# Reading a Two-Helix Binder Against a Rha Family Protein

## The starting design and how it sits

The target is a phage regulatory protein of the Rha family, from Bacillota; the sequence may be one domain of it.

Target sequence: MTKLKEERTARVQAERTNAILMHVNKTYTATEIAKELGFKSAIALNNDLGSRKIQFRQNDTWLLYSRYADCGYVEIKQEVLDNGKVIYHRRFTQLGREWLVKIYNKEQLKASVN

The binder is a minibinder of 71 residues, and two of its helices face the target.

Starting design: NNNMSKEELLRAIRIMLIMFIVVQRMIDRTEELIERTSSRRVRRALERELRRLRRIRRRIFRALRRLARQQ

The predicted pose of the binder on its target:
């Protein structure tokens, strides 16, 4: 019983690690994460993360709270438009994606048990 | 040959993968302990350790990204 539980835990950990390594350089928009997690929009995802005290809004920008800010979950991507205008996008890293998936999978598992 | 031979590059990647797995297990255990403790003082100490471990994992993750770009 304990050995079987340990084997399942090790397999889950290996699968998480493999997912990170397969996509180590990939980044994701909030829209992409929202679709993956079943949110209607990036706005809905960001508002839910705000309600969980994971991030807060400052002006038109979402910022992670300090306990999450130095974890490598997000990065800023610069985009230069055809007219020369420069815009900046917050992107989730593969580490950030796996972190958010873990958060919402725990919530989904709790709901299904009830 | 960017900074390393191919053999050195593969060895570095393998080392970083092992370190990533170890640190991730430490993070998971620390999160589990935070959920179980009823002491606010102990929880704060564990949360400090969790932040430290997450910063270490970030450095390993960044190293893996750099090594992956050299392939």
């Amino acid at each position: 019983m304990t050995k079987l539980k340990e084997e399942r835990t090790a397999r889950v950990q290996a699968e998480r690690t493999n997912a990170i390594l397969m996509h180590v350089n990939k980044t994701y928009t909030a829209t992409e994460i929202a679709k993956e997690l079943g949110f209607k929009s990036a706005i809905a995802l960001n508002n839910d993360l705000g309600s969980r005290k994971i991030q807060f809004r400052q002006n038109d920008t979402w910022l992670l709270y300090s306990r999450y800010a130095d974890c490598g979950y997000v990065e800023i991507k610069q985009e230069v438009l055809d007219n020369g205008k420069v815009i900046y996008h917050r992107r989730f890293t593969q580490l950030g994606r796996e972190w958010l998936v873990k958060i919402y999978n725990k919530e989904q598992l709790k709901a299904s048990v009830n | 040959n960017n900074n390393m031979s191919k053999e050195e590059l593969l060895r570095a990647i393998r080392i970083m993968l092992i370190m990533f797995i170890v640190v991730q297990r430490m993070i998971d255990r620390t999160e589990e302990l935070i959920e179980r403790t009823s002491s606010r003082r102990v929880r704060r100490a564990l949360e400090r350790e969790l932040r430290r471990l997450r910063r270490i994992r970030r450095r390993i993750f960044r190293a893996l990204r750099r090594l992956a770009r050299q392939q």

Every structure here, and every gain, loss or tie in binding, is a computer's estimate and not a laboratory measurement.

Helix 1 brings two kinds of side chain. Leu17, Phe20 and Ile21 lie against the target's Thr17, Ile20 and Leu21, while Asp28, Glu31 and Glu35 supply negative charge. Asp28 and Glu31 pair with the target's Lys102, Glu35 pairs with its Lys106, and Asp28 also hydrogen-bonds to its Gln13.

Helix 2 is rich in arginine and runs along the target's loops. Arg51, Arg54, Arg55 and Arg58 meet the stretch from Arg67 to Gly72, with Arg58 forming a salt bridge to Asp70. Arg57 reaches Tyr73 and Leu95. Phe61 sits among Ile20, Val24, Thr93 and Leu95, and Leu64 touches Leu21. Arg65 and Arg69 reach Asn25, and Arg65 also engages Val24 and Glu75.

## Helix 2 along the target's loops

The first mutation is arginine 57 to lysine, in helix 2. Regarding the target, this variant is predicted to be a worse binder than the starting design, which remains the best design so far. Arg57 hydrogen-bonds to the target's Tyr73 and lies against Leu95. The model cannot place the lysine variant reliably, so its contacts are unknown. Lysine keeps the positive charge, but its smaller head group offers fewer hydrogen bonds, which may be the cost.

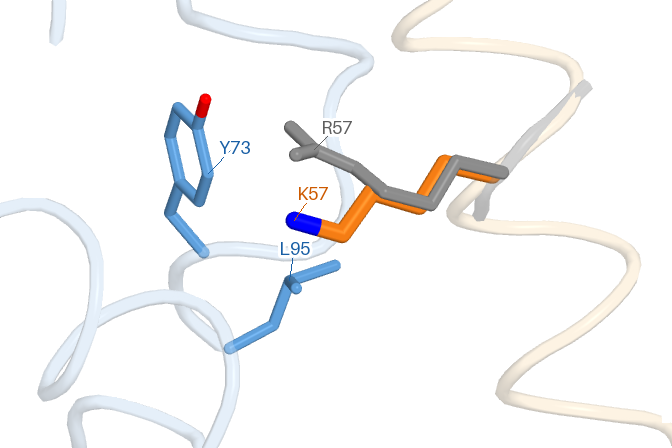
Arginine 57 to lysine, with the old side chain in gray, the new one in orange and the target's Tyr73 and Leu95 in blue; the variant is laid onto the earlier design's pose. The close-ups each come from a single predicted structure, whose polar contacts are dashed; the discussion ignores those that don't recur across predictions.

Next comes arginine 65 to lysine, further along helix 2. The variant's predicted grip on the target is looser than before, and the starting design is kept. Arg65 does several jobs at once: it hydrogen-bonds to Asn25 and to the backbone of Val24, lies against both residues, and forms a salt bridge with Glu75. No trustworthy placement emerges for the lysine. Since the charge is unchanged, the likely loss is again arginine's larger, better-connected head group.

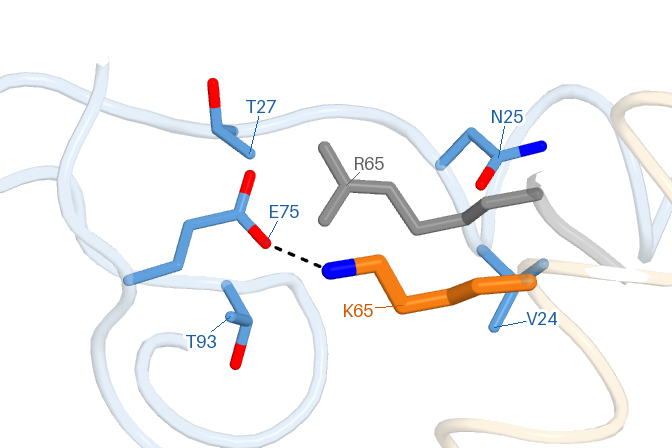
Arginine 65 to lysine, shown with the target's Val24, Asn25, Thr27, Glu75 and Thr93.

Now take arginine 58 to phenylalanine, facing the target's loop at Asp70, Cys71 and Gly72. All told, this variant is predicted to bind the target far more strongly, and it becomes the best design so far. Arg58 touches all three loop residues and pairs with Asp70. Phe58 gives up that salt bridge but still covers the same three. Elsewhere, Phe20 now also meets Leu21, Arg51 hydrogen-bonds to the backbone of Ser66, and Arg54 hydrogen-bonds to Tyr73. A flat aromatic surface may suit this loop better than a charge does.

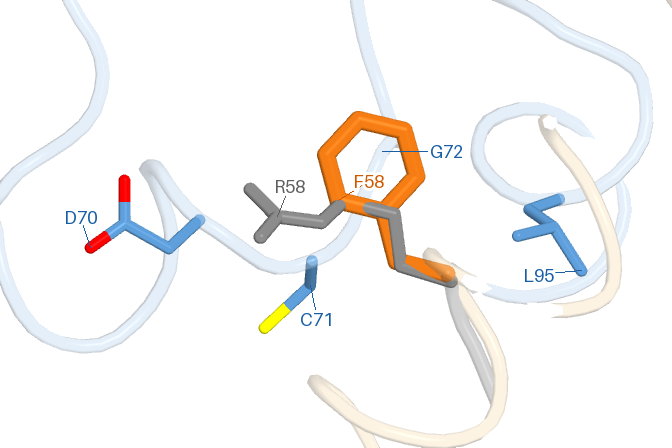
Arginine 58 to phenylalanine, shown with the target's Asp70, Cys71, Gly72 and Leu95.

The following mutation is phenylalanine 61 to glutamine, near the middle of the interface. In comparison to the best design so far, the binder carrying it shows a large predicted loss of affinity for the target, and it is set aside. Phe61 lies against Ile20, Val24, Thr93, Gln94 and Leu95. With glutamine there, the model commits to no clear arrangement. Glutamine is polar and has no ring, so it probably covers this largely greasy patch poorly.

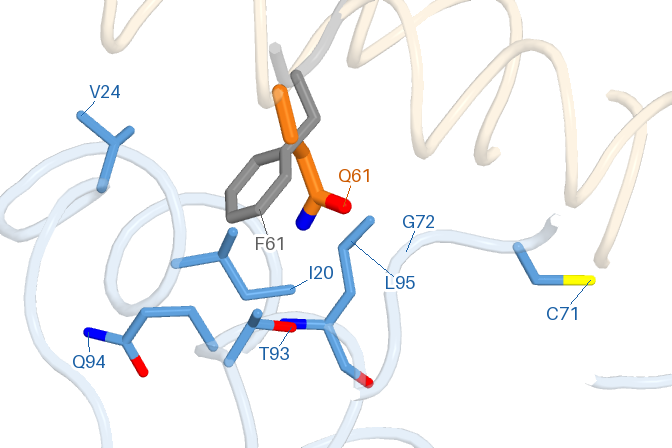
Phenylalanine 61 to glutamine, laid onto the earlier design's pose, with the target's Ile20, Val24, Cys71, Gly72, Thr93, Gln94 and Leu95.

## The acidic side of helix 1 and the pocket around Phe61

Back on helix 1, the mutation is glutamate 35 to proline. Regarding the target, this variant is predicted to be a worse binder than the best design so far, which stays in place. Glu35 forms a salt bridge with Lys106; Pro35 has no lasting contact with the target. The neighbors shift too: Ile13 and Ala68 pick up Leu21, Leu17 trades Leu21 for Ile20, and Phe20 loses Thr17 and Leu21. Proline has no charge to offer the lysine and fits badly within a helix, so either property could be to blame.

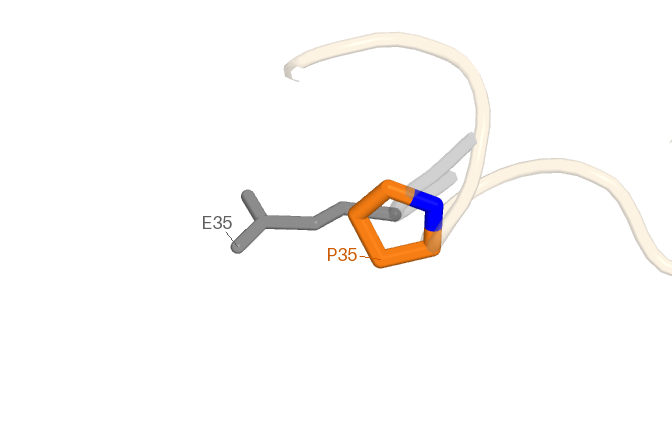
Glutamate 35 to proline, with the old binder laid onto the new pose and no target residue close enough to be drawn.

Returning to position 61, we try phenylalanine to histidine. The variant's predicted grip on the target is about the same, neither clearly tighter nor looser, and the best design so far is retained. His61 keeps Val24 and Leu95 but gives up Ile20, Thr93 and Gln94. Around it, Ile13 gains Leu21, Leu17 gains Thr17 and Ile20, and Phe20 loses Thr17 and Leu21. Histidine is smaller and more polar, yet still aromatic, which may be why the swap is tolerated.

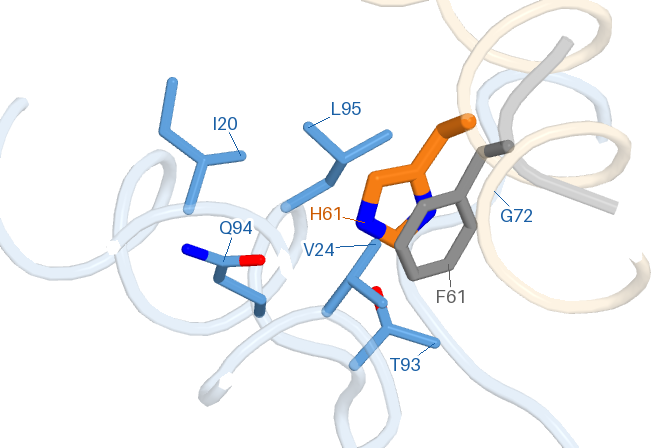
Phenylalanine 61 to histidine, shown with the target's Ile20, Val24, Gly72, Thr93, Gln94 and Leu95.

The same residue then goes from phenylalanine 61 to serine. All told, this variant is predicted to bind the target far more weakly, and it is not carried forward. The five contacts of Phe61 are the ones at stake, and the serine version has no dependable pose to compare with them. Serine is tiny, so it most likely leaves much of the patch uncovered.

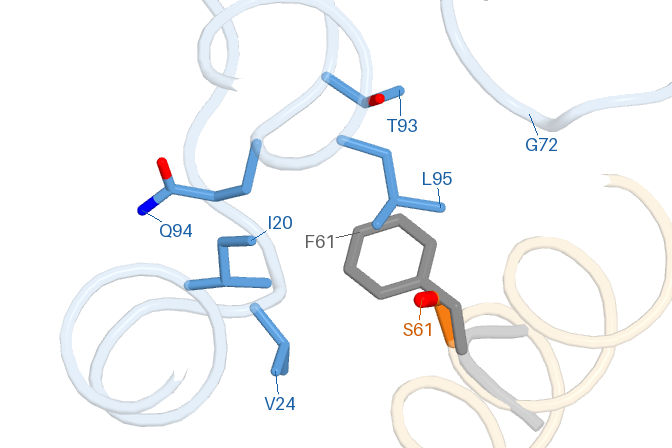
Phenylalanine 61 to serine, laid onto the earlier design's pose, with the target's Ile20, Val24, Gly72, Thr93, Gln94 and Leu95.

Phenylalanine 61 to methionine asks a sharper question, because methionine is both greasy and fairly large. In comparison to the best design so far, the binder carrying it shows a large predicted loss of affinity for the target, so the phenylalanine stays. The model again leaves the new contacts unresolved. Greasiness alone does not seem to be enough here; the missing feature may be the aromatic ring.

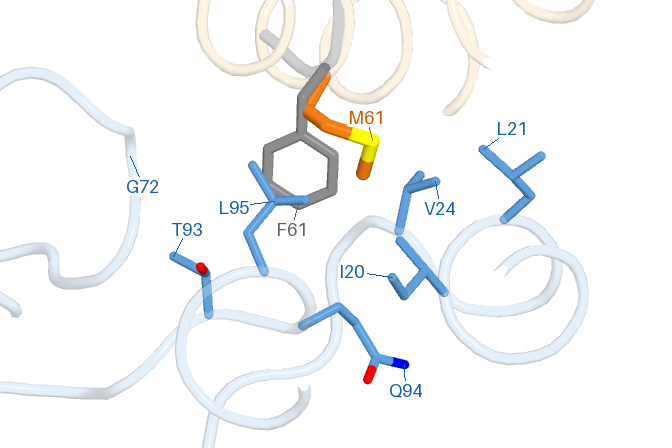
Phenylalanine 61 to methionine, laid onto the earlier design's pose, with the target's Ile20, Leu21, Val24, Gly72, Thr93, Gln94 and Leu95.

Phenylalanine 61 to tyrosine keeps the ring and adds a hydroxyl. Regarding the target, this variant is predicted to be a worse binder than the best design so far, which is unchanged. Tyr61 still lies against Val24 and Leu95 and gains hydrogen bonds to the backbones of Val24 and Gln94. It loses its packing against Ile20 and Thr93, while Phe20 drops Leu21 and Arg51 drops the Ser66 backbone. The extra hydroxyl may make the side chain too large for a good fit, and new hydrogen bonds do not guarantee a net gain.

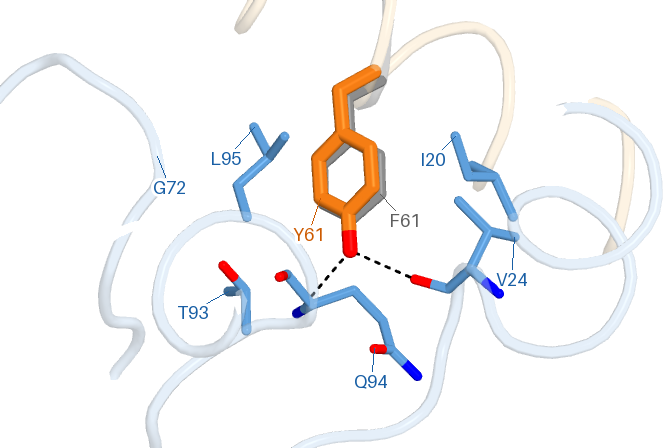
Phenylalanine 61 to tyrosine, shown with the target's Ile20, Val24, Gly72, Thr93, Gln94 and Leu95.

One turn away, the mutation is arginine 57 to glutamine. The variant's predicted grip on the target is looser than before, and arginine is kept. Gln57 still touches Leu95 but no longer hydrogen-bonds to Tyr73. On helix 1, Ile13 gains Leu21, Leu17 loses it, and Phe20 loses both Thr17 and Leu21. Glutamine is shorter and uncharged, which probably explains the lost hydrogen bond.

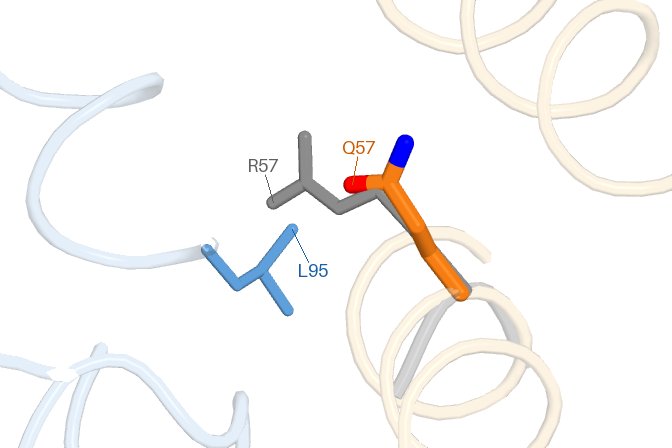
Arginine 57 to glutamine, with the old binder laid onto the new pose and the target's Leu95 drawn.

## From Lys102 to the Arg67 loop

On helix 1, consider aspartate 28 to serine. All told, this variant is predicted to bind the target far more weakly, and the aspartate remains. Asp28 lies against Gln13 and forms a salt bridge with Lys102. The serine variant yields no pose firm enough to interpret. Serine has no negative charge, so the pairing with Lys102 cannot survive, a likely part of the loss.

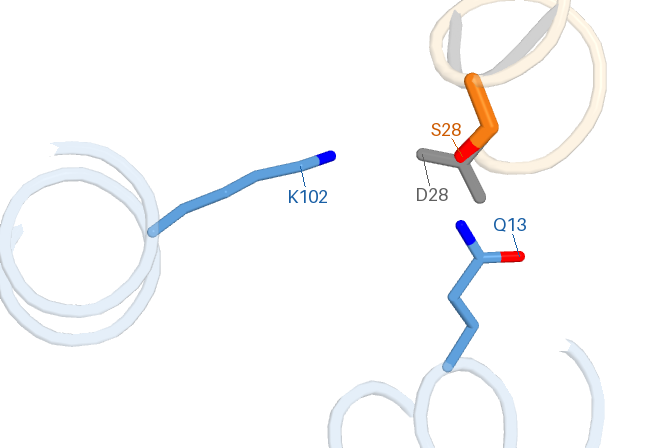
Aspartate 28 to serine, laid onto the earlier design's pose, with the target's Gln13 and Lys102.

On helix 2, arginine 51 to histidine sits beside the target's Arg67. In comparison to the best design so far, the binder carrying it shows a predicted gain in affinity for the target, and it takes over as the best. Arg51 lies against Arg67 and hydrogen-bonds to the backbone of Ser66. His51 keeps the contact with Arg67 and exchanges the other for a hydrogen bond to Asp70. Histidine usually carries less positive charge than arginine, which may ease repulsion from Arg67.

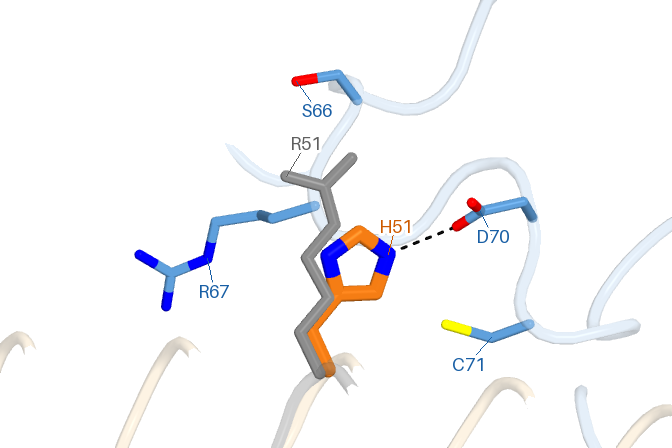
Arginine 51 to histidine, shown with the target's Ser66, Arg67, Asp70 and Cys71.

Position 65 comes up again, this time as arginine to leucine. Regarding the target, this variant is predicted to be a far worse binder than the best design so far, and arginine stays. Arg65 still has its links to Val24, Asn25 and Glu75, whereas the leucine variant's placement is too uncertain to read. Leucine can neither hydrogen-bond through its side chain nor pair with Glu75, so the polar contacts probably matter more here than greasy surface.

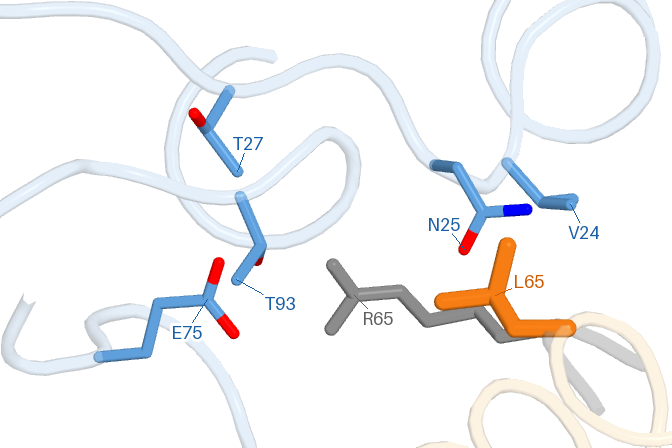
Arginine 65 to leucine, laid onto the earlier design's pose, with the target's Val24, Asn25, Thr27, Glu75 and Thr93.

Glutamate 49 to leucine lies in helix 2, away from the target. The variant's predicted grip on the target is tighter than before, and this becomes the best design so far. Neither Glu49 nor Leu49 holds a lasting contact with the target, so the contacts do not explain the gain.

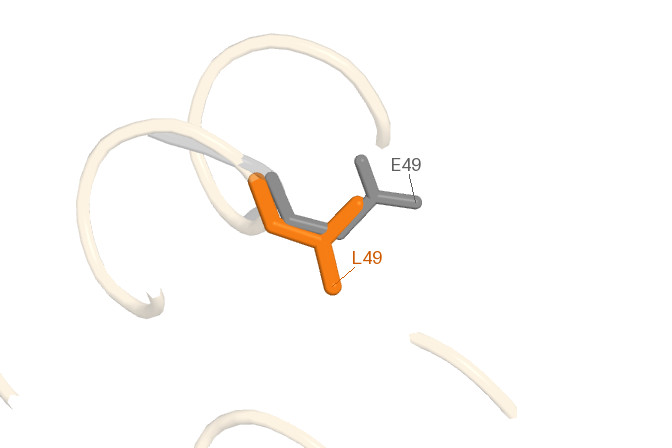
Glutamate 49 to leucine, with no target residue close enough to be drawn.

## Acids of helix 1, aromatics of helix 2

Glutamate 35 to aspartate shortens the side chain and keeps its charge. All told, this variant is predicted to bind the target about equally well, and the glutamate is kept. Both residues form the salt bridge with Lys106, which suggests that charge matters more here than exact length.

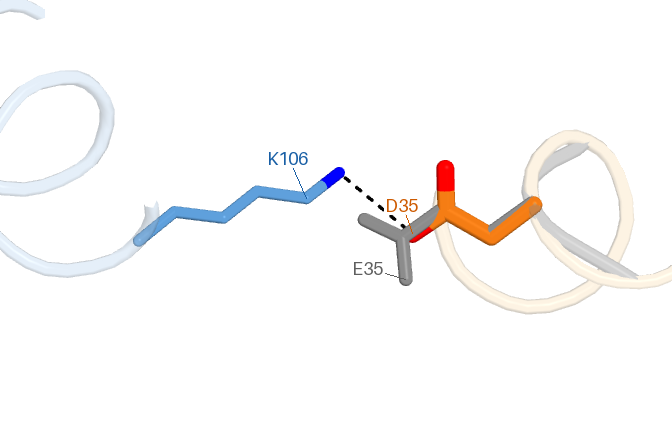
Glutamate 35 to aspartate, with the old binder laid onto the new pose and the target's Lys106 drawn.

Phenylalanine 58 to tyrosine adds a hydroxyl at the Asp70 loop. In comparison to the best design so far, the binder carrying it shows almost no predicted change in affinity for the target, and phenylalanine is retained. Both side chains cover Asp70, Cys71 and Gly72. The shared ring seems to do the work, with the hydroxyl adding little.

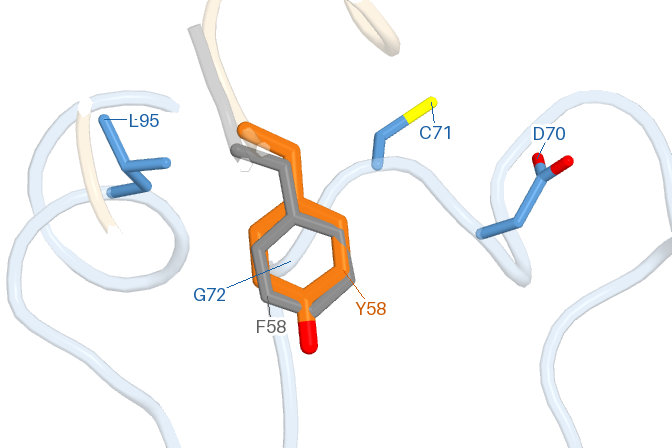
Phenylalanine 58 to tyrosine, shown with the target's Asp70, Cys71, Gly72 and Leu95.

Glutamate 31 to aspartate is another shortening that keeps the charge. Regarding the target, this variant is predicted to be about as good a binder as the best design so far, which is left as it is. The salt bridge with Lys102 is present either way, so the preserved charge probably accounts for the tie.

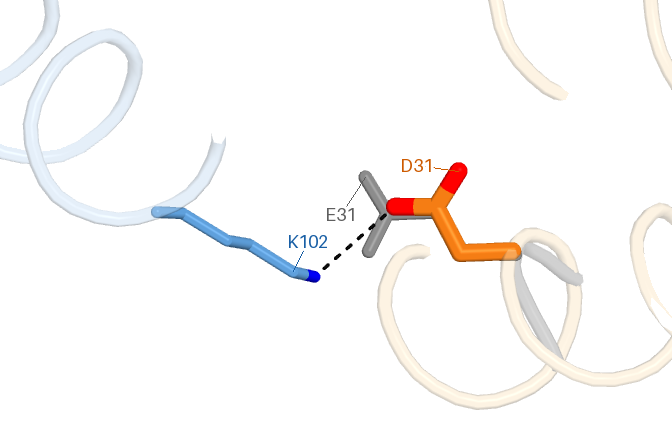
Glutamate 31 to aspartate, with the old binder laid onto the new pose and the target's Lys102 drawn.

Phenylalanine 61 to lysine puts a charge in the pocket. The variant's predicted grip on the target is far looser than before, and the phenylalanine stays. Phe61 now lies against Val24, Thr93, Gln94 and Leu95; the lysine variant gives no arrangement the model stands behind. A charged chain without a ring is probably a poor match for this mostly greasy surface.

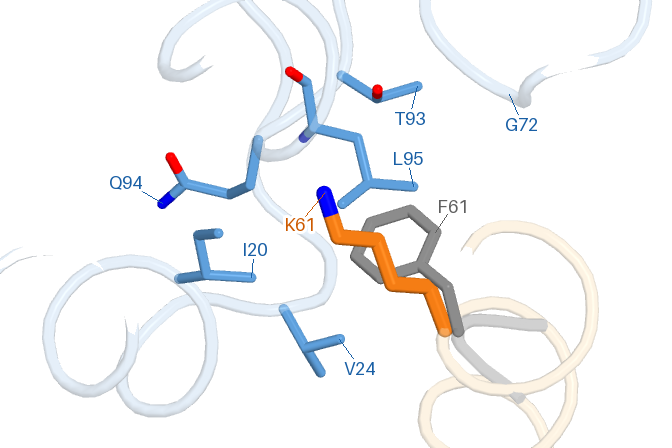
Phenylalanine 61 to lysine, laid onto the earlier design's pose, with the target's Ile20, Val24, Gly72, Thr93, Gln94 and Leu95.

The overall best is therefore the design carrying phenylalanine 58, histidine 51 and leucine 49. It is predicted to bind far more strongly than the starting design, and its modelled interface is confident.

Final design: NNNMSKEELLRAIRIMLIMFIVVQRMIDRTEELIERTSSRRVRRALERLLHRLRRIRFRIFRALRRLARQQ

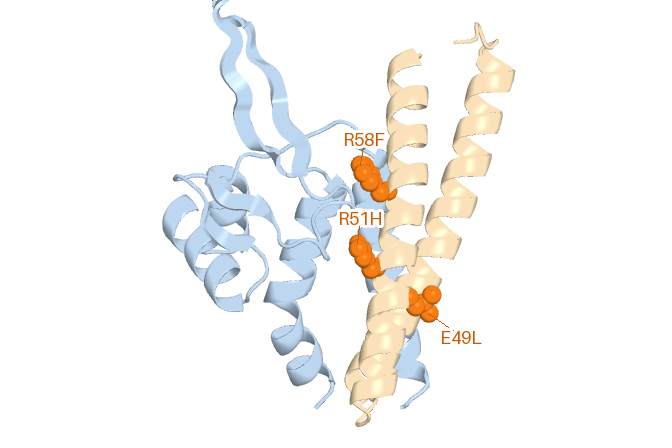
The whole final complex, with the target in pale blue, the binder in pale orange and the side chains that differ from the start as orange spheres.

## What this target wants from a binder

The predictions favor an aromatic residue at binder position 61, against the target's Val24 and Leu95. Phenylalanine does best, histidine roughly matches it, and tyrosine falls short. Glutamine, serine, methionine and lysine all cost a great deal, so neither greasiness nor polarity is a substitute for the ring.

At position 58, beside Asp70, Cys71 and Gly72, phenylalanine and tyrosine are about equal, and phenylalanine is far ahead of arginine. An obvious salt bridge is not always the best use of a position.

Positions 57 and 65 favor arginine. Lysine falls short at both, so positive charge alone is not enough; glutamine also loses at 57, and leucine loses heavily at 65. At position 51, next to the target's Arg67, histidine is preferred to arginine.

On helix 1, the predictions favor negative charge facing Lys102 and Lys106. Aspartate and glutamate are interchangeable at 31 and 35. Position 28 suffers badly when its charge is removed, though only serine is tried there. Proline at 35 is best avoided, but whether the lost charge or the strain on the helix does the harm remains open.

Leucine at 49 helps for reasons the contacts do not show. Leu17, Phe20, Arg54, Arg55 and Arg69 also touch the target in the final model, but none of them is varied, so their importance remains untested.